# Editing a minibinder against an Rrf2 family regulator

A lone glutamate is the only acidic residue in a site rich in hydroxyl groups and basic side chains. The site belongs to our target, an Rrf2 family transcriptional regulator from Nisaea.

Target: MKFSTKGRYAVMAVCDLARHDDGRPVSLAEIASRQKISVSYLEQMFAQLRKARFVRSVRGPGGGYLLAIEPDQIKVSEVMTAIEHPVRGNSDDDGMFASRGCSDDPTKALWEEVGRQVLGYLDQVTVDDIVSGRIPH

Starting binder: GESEEEREYRRRRRRYYEEYLEMRRALENGDAENFFGMDPDELREFYEDHQEYMREQGWYPDDEDFFELLN

Predicted starting complex, target first:
Amino acid sequence: MKFSTKGRYAVMAVCDLARHDDGRPVSLAEIASRQKISVSYLEQMFAQLRKARFVRSVRGPGGGYLLAIEPDQIKVSEVMTAIEHPVRGNSDDDGMFASRGCSDDPTKALWEEVGRQVLGYLDQVTVDDIVSGRIPH
Amino acid sequence: GESEEEREYRRRRRRYYEEYLEMRRALENGDAENFFGMDPDELREFYEDHQEYMREQGWYPDDEDFFELLN
């Protein structure tokens, strides 16, 4: 898994939705305004998040998005995975801790292990942990 | 008579085109903070994702025909 900009922003957007979900849909314009990010970027993220069943949309006036899963059941790693595109041998030039894919690189095993450690941590962090101010150790 | 869905489609298409031009200009001028305060690496990543999304929609902003469709 890579720490792409899109993945990081997607986690932030899901957390913003969780913080402001009082039973009424939250619009992407509201999230964009609070977080100072492009509505277009959110549209792209939320299309993927909806396909992954983390959110559901509500059409019409007063519409927007709602969480489809309780915040304590949404792992950060799952949100990152839903956004990331590890289709084929991934480009290694845009992620932190991403493997370069070069077999002659003597540091390859190091960065792969660091990546596994980070994934292991993110598997233990939920959206609820973040919005409640709990960061597991 | 155009439906609301068709109007939303055209507004969204125009927004994506205008953002494409703005991001390209910001990257060329080294002025990424003008686009939502992004650092240059973040803006470049978003710009690439934005272009990919446009291609998936059949929006090819470098074609002269695309500009005509917006007007």

All structures and binding effects here are inferred by computation, not observed.

The 71-residue binder starts with helix 1 against target Ser40 and Glu43, helix 2 against the target's Lys36–Ser38 loop, and helix 3 across target Thr5, Tyr41 and Gln44. Each design is compared with its parent, the best so far, and its edits are kept only if it scores higher.

## Design 1

What do Phe36Tyr and Asp49Gly do?

Prediction: The design scores below the parent. Tyr36 preserves packing against the target's Lys36–Ser38 loop, but binder Glu45 loses some contact with target Thr5 and Lys6. Flexible Gly49 may loosen helix 3.

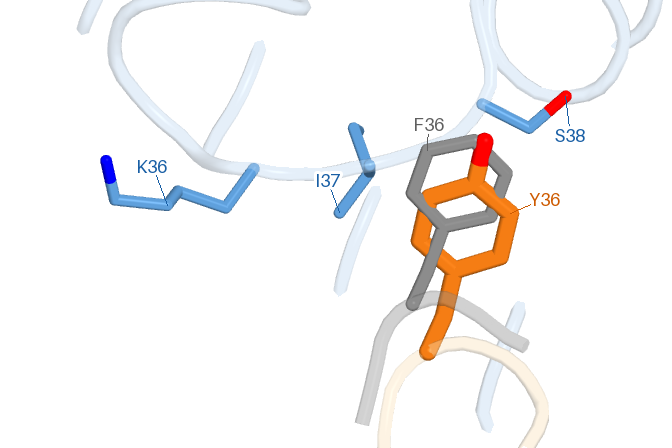
Phe36Tyr, old side chain gray and new orange, beside target Lys36, Ile37 and Ser38 in blue. Each close-up shows one of several predicted models, with close polar atoms joined by dashes; only those that persist from model to model count as bonds in the text.

## Design 2

How do Met38His and Asp49Gly fare?

Prediction: They make a poorer predicted binder, with no reliable pose. Loop residue Met38 lies against target Tyr9 and Tyr41 in the parent, and these rings may prefer its nonpolar chain.

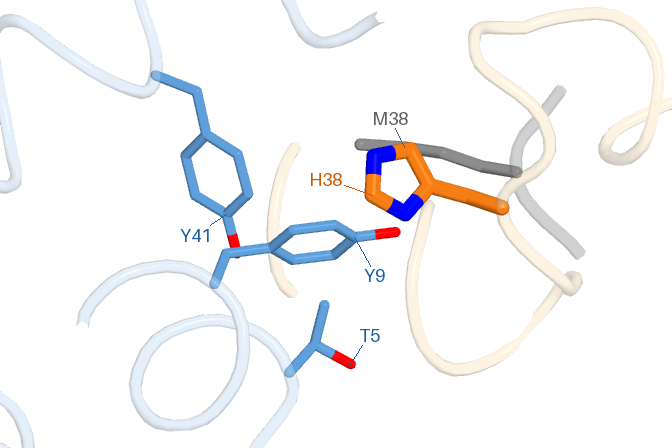
Met38His with target Thr5, Tyr9 and Tyr41.

## Design 3

What follows from Arg12Ala and Arg15Glu?

Prediction: Binding is predicted to be far weaker, and the pose is uncertain. Both helix 1 arginines form salt bridges with target Glu43. Alanine cannot, and glutamate probably repels it.

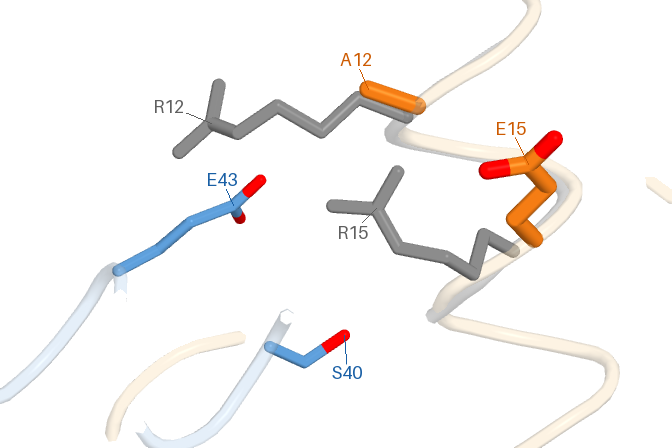
Arg12Ala and Arg15Glu, overlaid on the parent's pose, with target Ser40 and Glu43.

## Design 4

What about Glu45Tyr and Phe46Ile in helix 3?

Prediction: This pair scores far below the parent, without a dependable pose. Glu45's hydrogen bonds to target Thr5 and Lys6 are at stake, as is Phe46's packing against target Ser38 and Tyr41.

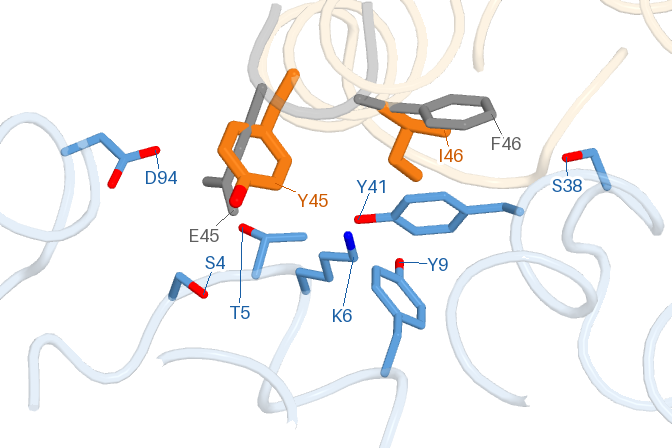
Glu45Tyr and Phe46Ile with target Thr5, Lys6, Ser38 and Tyr41.

## Design 5

How does Arg15Tyr combine with Phe36Asn?

Prediction: The result is a far poorer predicted binder of uncertain placement. Tyrosine lacks the charge that pairs with target Glu43, and asparagine offers the target's Lys36–Ser38 loop less surface.

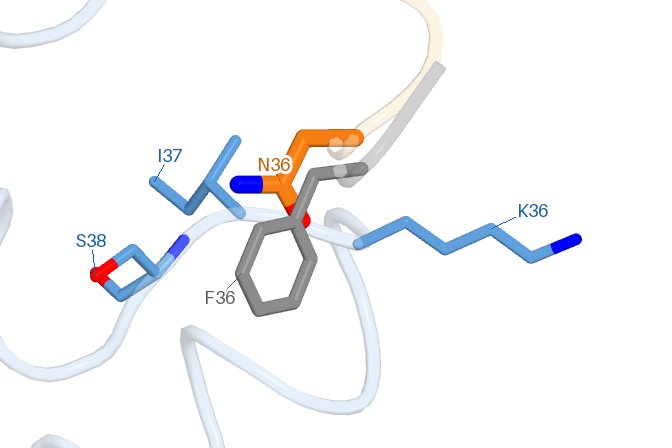
Phe36Asn, overlaid on the parent's pose, with target Lys36, Ile37 and Ser38.

## Design 6

What happens with Tyr16Asn and Phe36Gln?

Prediction: The design scores far below the parent, and no clear pose emerges. Two packing rings disappear, and Asn16 is probably too short to copy tyrosine's hydrogen bonds to target Ser40 and Glu43.

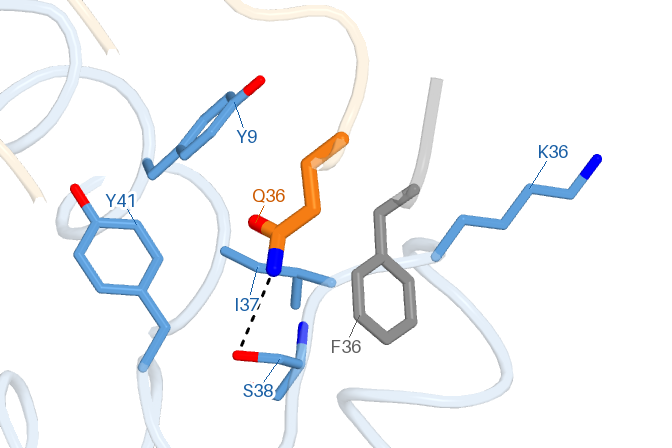
Phe36Gln with target Lys36, Ile37 and Ser38.

## Design 7

Where do Arg15Met and Tyr53Glu lead?

Prediction: The design is predicted to bind far more weakly, its pose unresolved. Methionine cannot make Arg15's polar links to target Ser40 and Glu43, while helix 3 loses the ring resting on target Gln44.

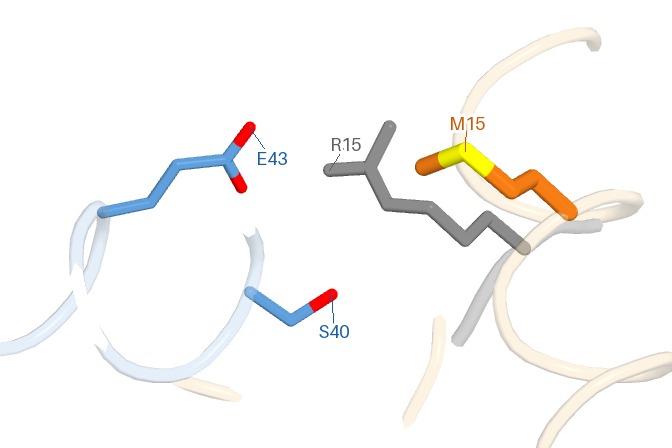
Arg15Met, overlaid on the parent's pose, with target Ser40 and Glu43.

## Design 8

What do Glu42Asp and His50Val do in helix 3?

Prediction: Together they score above the parent and are kept. The shorter Asp42 trades a salt bridge with target Arg8 for a hydrogen bond to target Thr5. His50 only grazes the target, and Val50 makes no steady contact. Helix 1 gains packing against target Val39 and Glu43, though neither edit alone can be credited.

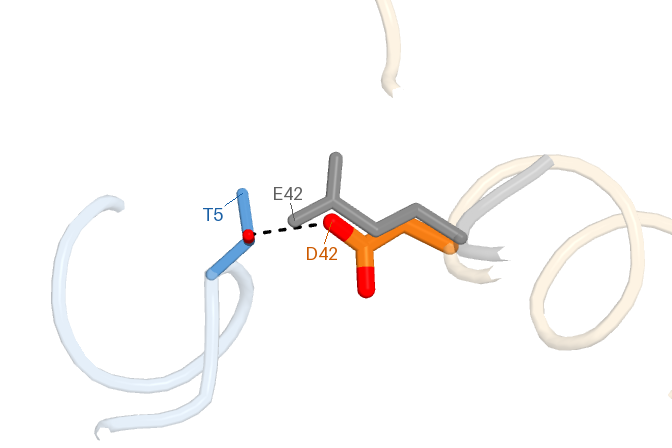
Glu42Asp with target Thr5, the old binder overlaid on the new pose.

## Design 9

How do Gly1Ser and Phe46Met fare?

Prediction: This design is predicted to bind more tightly and becomes the parent. Position 1 has no lasting contact either way. Met46 keeps target Tyr41 as a partner and exchanges Ser40 for Ser38. The pose shifts, costing helix 2 some packing, while binder Glu19 gains a hydrogen bond to target Val39's backbone. Methionine's flexibility may allow this resettling.

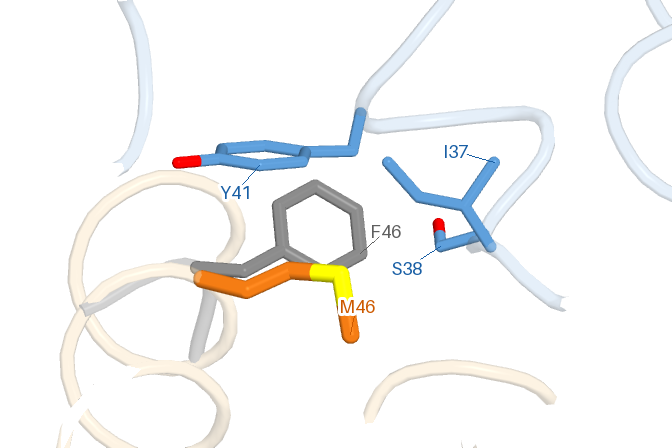
Phe46Met with target Ile37, Ser38 and Tyr41, the old binder overlaid on the new pose.

## Design 10

What comes of Arg12His and Asp49Thr?

Prediction: The pair scores below the parent. His12 loses the salt bridge to target Glu43. Thr49 nestles against target Lys6, Tyr41 and Gln44 but lacks Asp49's hydrogen bond to that tyrosine. Added packing apparently cannot repay the polar losses.

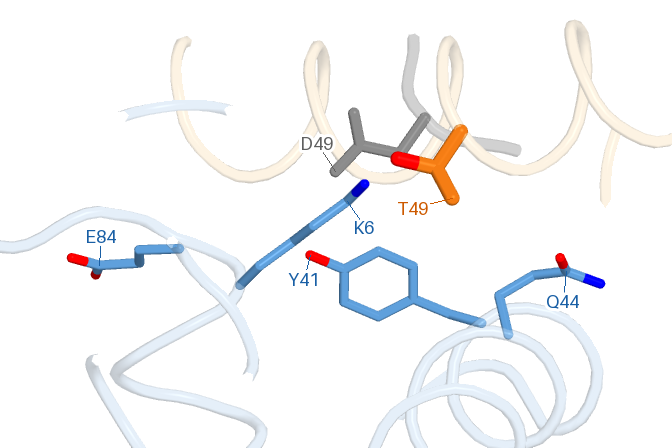
Asp49Thr with target Lys6, Tyr41 and Gln44.

## Design 11

What about Asp42Gln and Tyr53Gln?

Prediction: They give a far poorer predicted binder that cannot be placed reliably. The parent's Asp42 now pairs with target Arg8 and hydrogen-bonds to target Thr5 and Tyr9. Losing its charge, or Tyr53's ring against target Gln44, could be responsible.

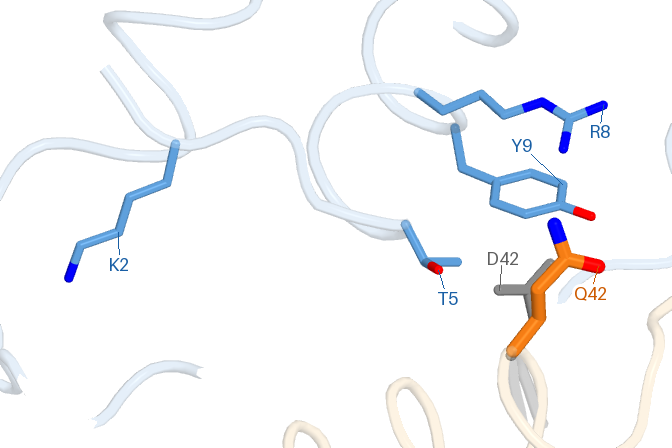
Asp42Gln with target Thr5, Arg8 and Tyr9.

## Design 12

How does Met38Glu combine with Glu45Tyr?

Prediction: Much weaker binding is expected, with the pose in doubt. A charge replaces nonpolar packing against target Tyr9, and a bulky ring replaces the carboxylate bonded to target Thr5.

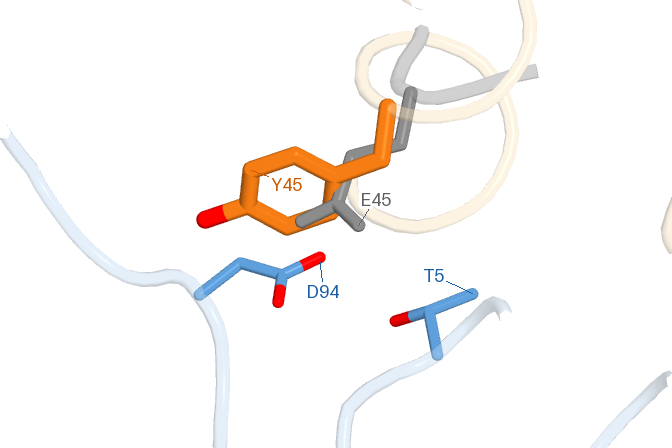
Glu45Tyr with target Thr5 and Asp94.

## Design 13

What follows from Arg15Ser and Tyr53Asn?

Prediction: The design scores far below the parent and lacks a convincing pose. Both replacements are probably too short, Ser15 to span target Val39, Ser40 and Glu43, and Asn53 to cover target Gln44.

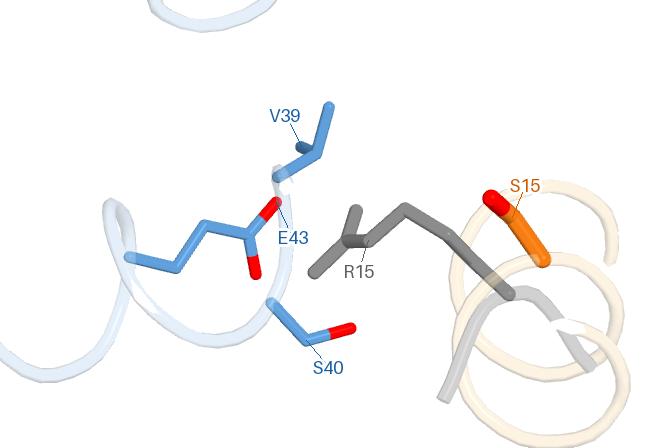
Arg15Ser with target Val39, Ser40 and Glu43.

## Design 14

What happens with Phe36Tyr and Asp39Pro?

Prediction: They yield a better predicted binder, and both carry forward. Phe36 by now only brushes target Lys36, and Tyr36 skims target Gln35 through Ser38. Pro39 adds a faint touch on target Tyr9. These contacts hardly explain the gain, though proline may stiffen the binder's loop.

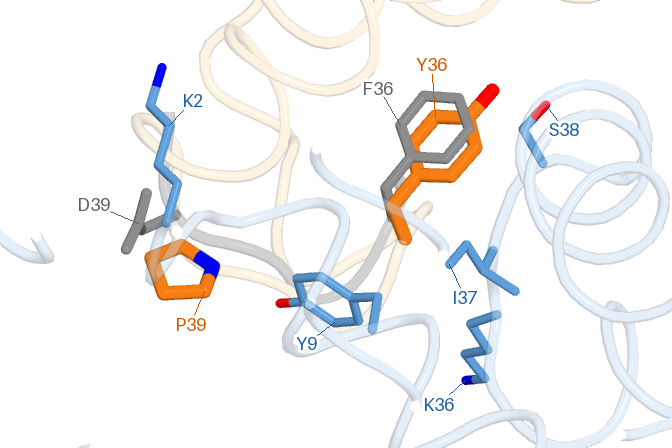
Phe36Tyr and Asp39Pro with target Tyr9, Lys36, Ile37 and Ser38.

## Design 15

What do Arg12Lys and Glu19Tyr do in helix 1?

Prediction: The design is predicted to bind far more weakly, with no settled pose. Lysine keeps the charge facing target Glu43, but tyrosine probably cannot reproduce Glu19's hydrogen bonds to target Ser38, Val39 and Ser40.

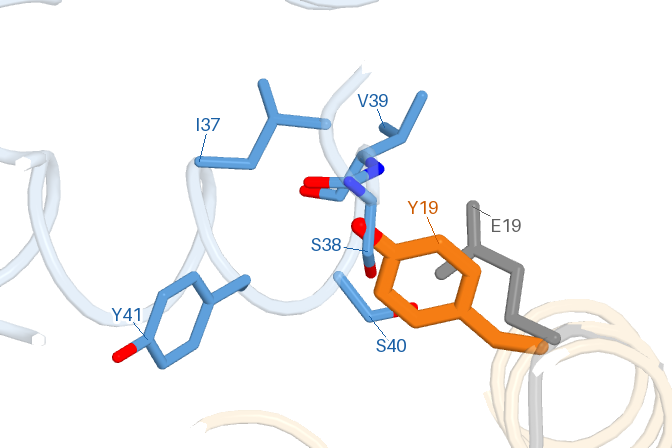
Glu19Tyr, overlaid on the parent's pose, with target Ser38, Val39 and Ser40.

## Design 16

How do Tyr16Ala and Met38His fare?

Prediction: They score far below the parent. His38 keeps the packing against target Tyr9 and adds hydrogen bonds to it and to target Lys36's backbone. However, Ala16 forfeits the bonds to target Ser40 and Glu43, and binder Arg15 also loses its bond to that serine.

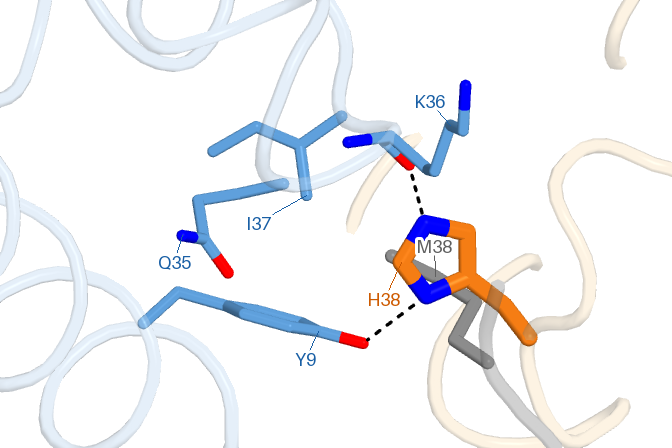
Met38His with target Tyr9 and Lys36.

## Design 17

Where do Glu19Trp and Pro39Lys lead?

Prediction: A far poorer predicted binder results, its placement unclear. Tryptophan cannot accept Glu19's hydrogen bonds from target Ser38 through Ser40, and lysine removes any loop rigidity that proline supplies.

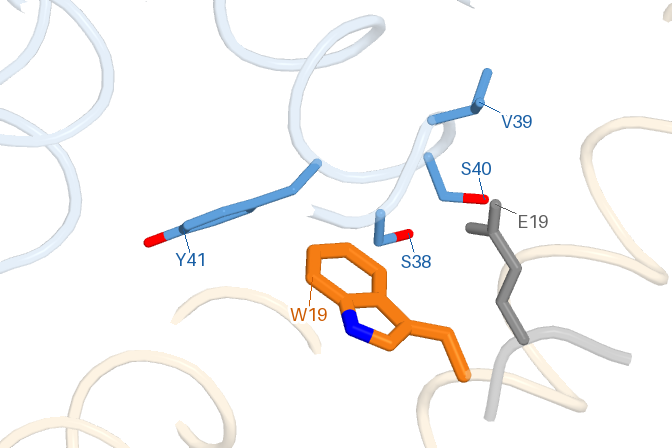
Glu19Trp with target Ser38, Val39 and Ser40.

## Design 18

What comes of Asp31Glu and Met38His?

Prediction: This design scores far below the parent. Position 31 in helix 2 has no steady contact before or after. His38 again bonds to target Tyr9 and Lys36, while binder Glu19 and Met46 lose packing against target Val39 and Ser38, respectively. Histidine is the likelier cause, but the contacts leave the size of the drop unexplained.

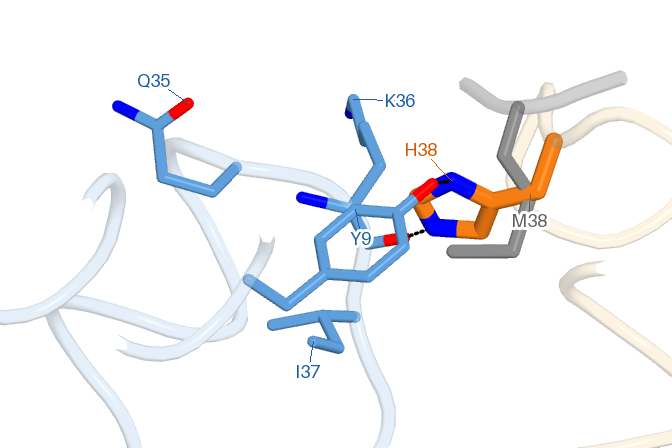
Met38His with target Tyr9, Gln35, Lys36 and Ile37.

## Design 19

How does Tyr16Ala combine with Val50Phe?

Prediction: Binding is predicted to be far weaker. Phe50 extends valine's packing on target Tyr41 to target Ser40 and Gln44, yet binder positions 15, 16 and 19 all lose hydrogen bonds. A ring on helix 3 seems no substitute for Tyr16.

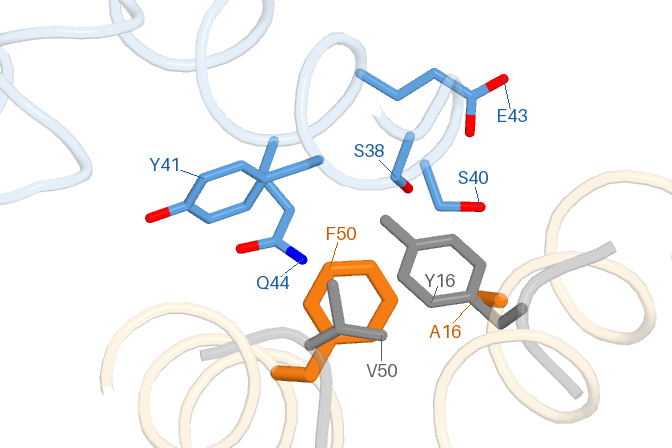
Tyr16Ala and Val50Phe with target Ser40, Tyr41, Glu43 and Gln44.

## What this target wants

Design 14 is the best overall and scores far above the start, with a confidently predicted interface. It carries Gly1Ser, Phe36Tyr, Asp39Pro, Glu42Asp, Phe46Met and His50Val.

Final binder: SESEEEREYRRRRRRYYEEYLEMRRALENGDAENFYGMPPDDLREMYEDVQEYMREQGWYPDDEDFFELLN

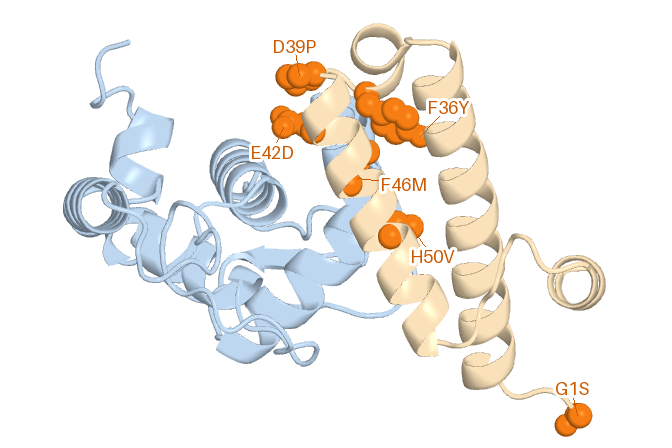
The final complex, target pale blue and binder pale orange, with side chains that differ from the start as orange spheres.

Because the edits come in pairs, individual preferences are inferences. On helix 1, the predictions favor arginines at 12 and 15 for target Glu43, and Tyr16 to bridge target Ser40 and Glu43. They also favor Glu19, whose carboxylate suits the serines and backbone amides where the target's helix begins at Val39.

On helix 3, they favor acidic Asp42 and Glu45 around target Thr5, with the aspartate also reaching target Arg8 and Tyr9. Binder Met46, Asp49 and Val50 cover target Tyr41, and binder Tyr53 covers target Gln44. In the binder's loop, nonpolar Met38 suits target Tyr9, and Pro39 is favored together with an aromatic Tyr36.

The predictions argue against removing these charges, shrinking Tyr16 or Tyr53, putting rings at 19 or 45, making 38 polar, or placing glycine at 49. Above all, they favor keeping the polar network around target Ser40 and Glu43 intact, even when an edit offers new contacts elsewhere.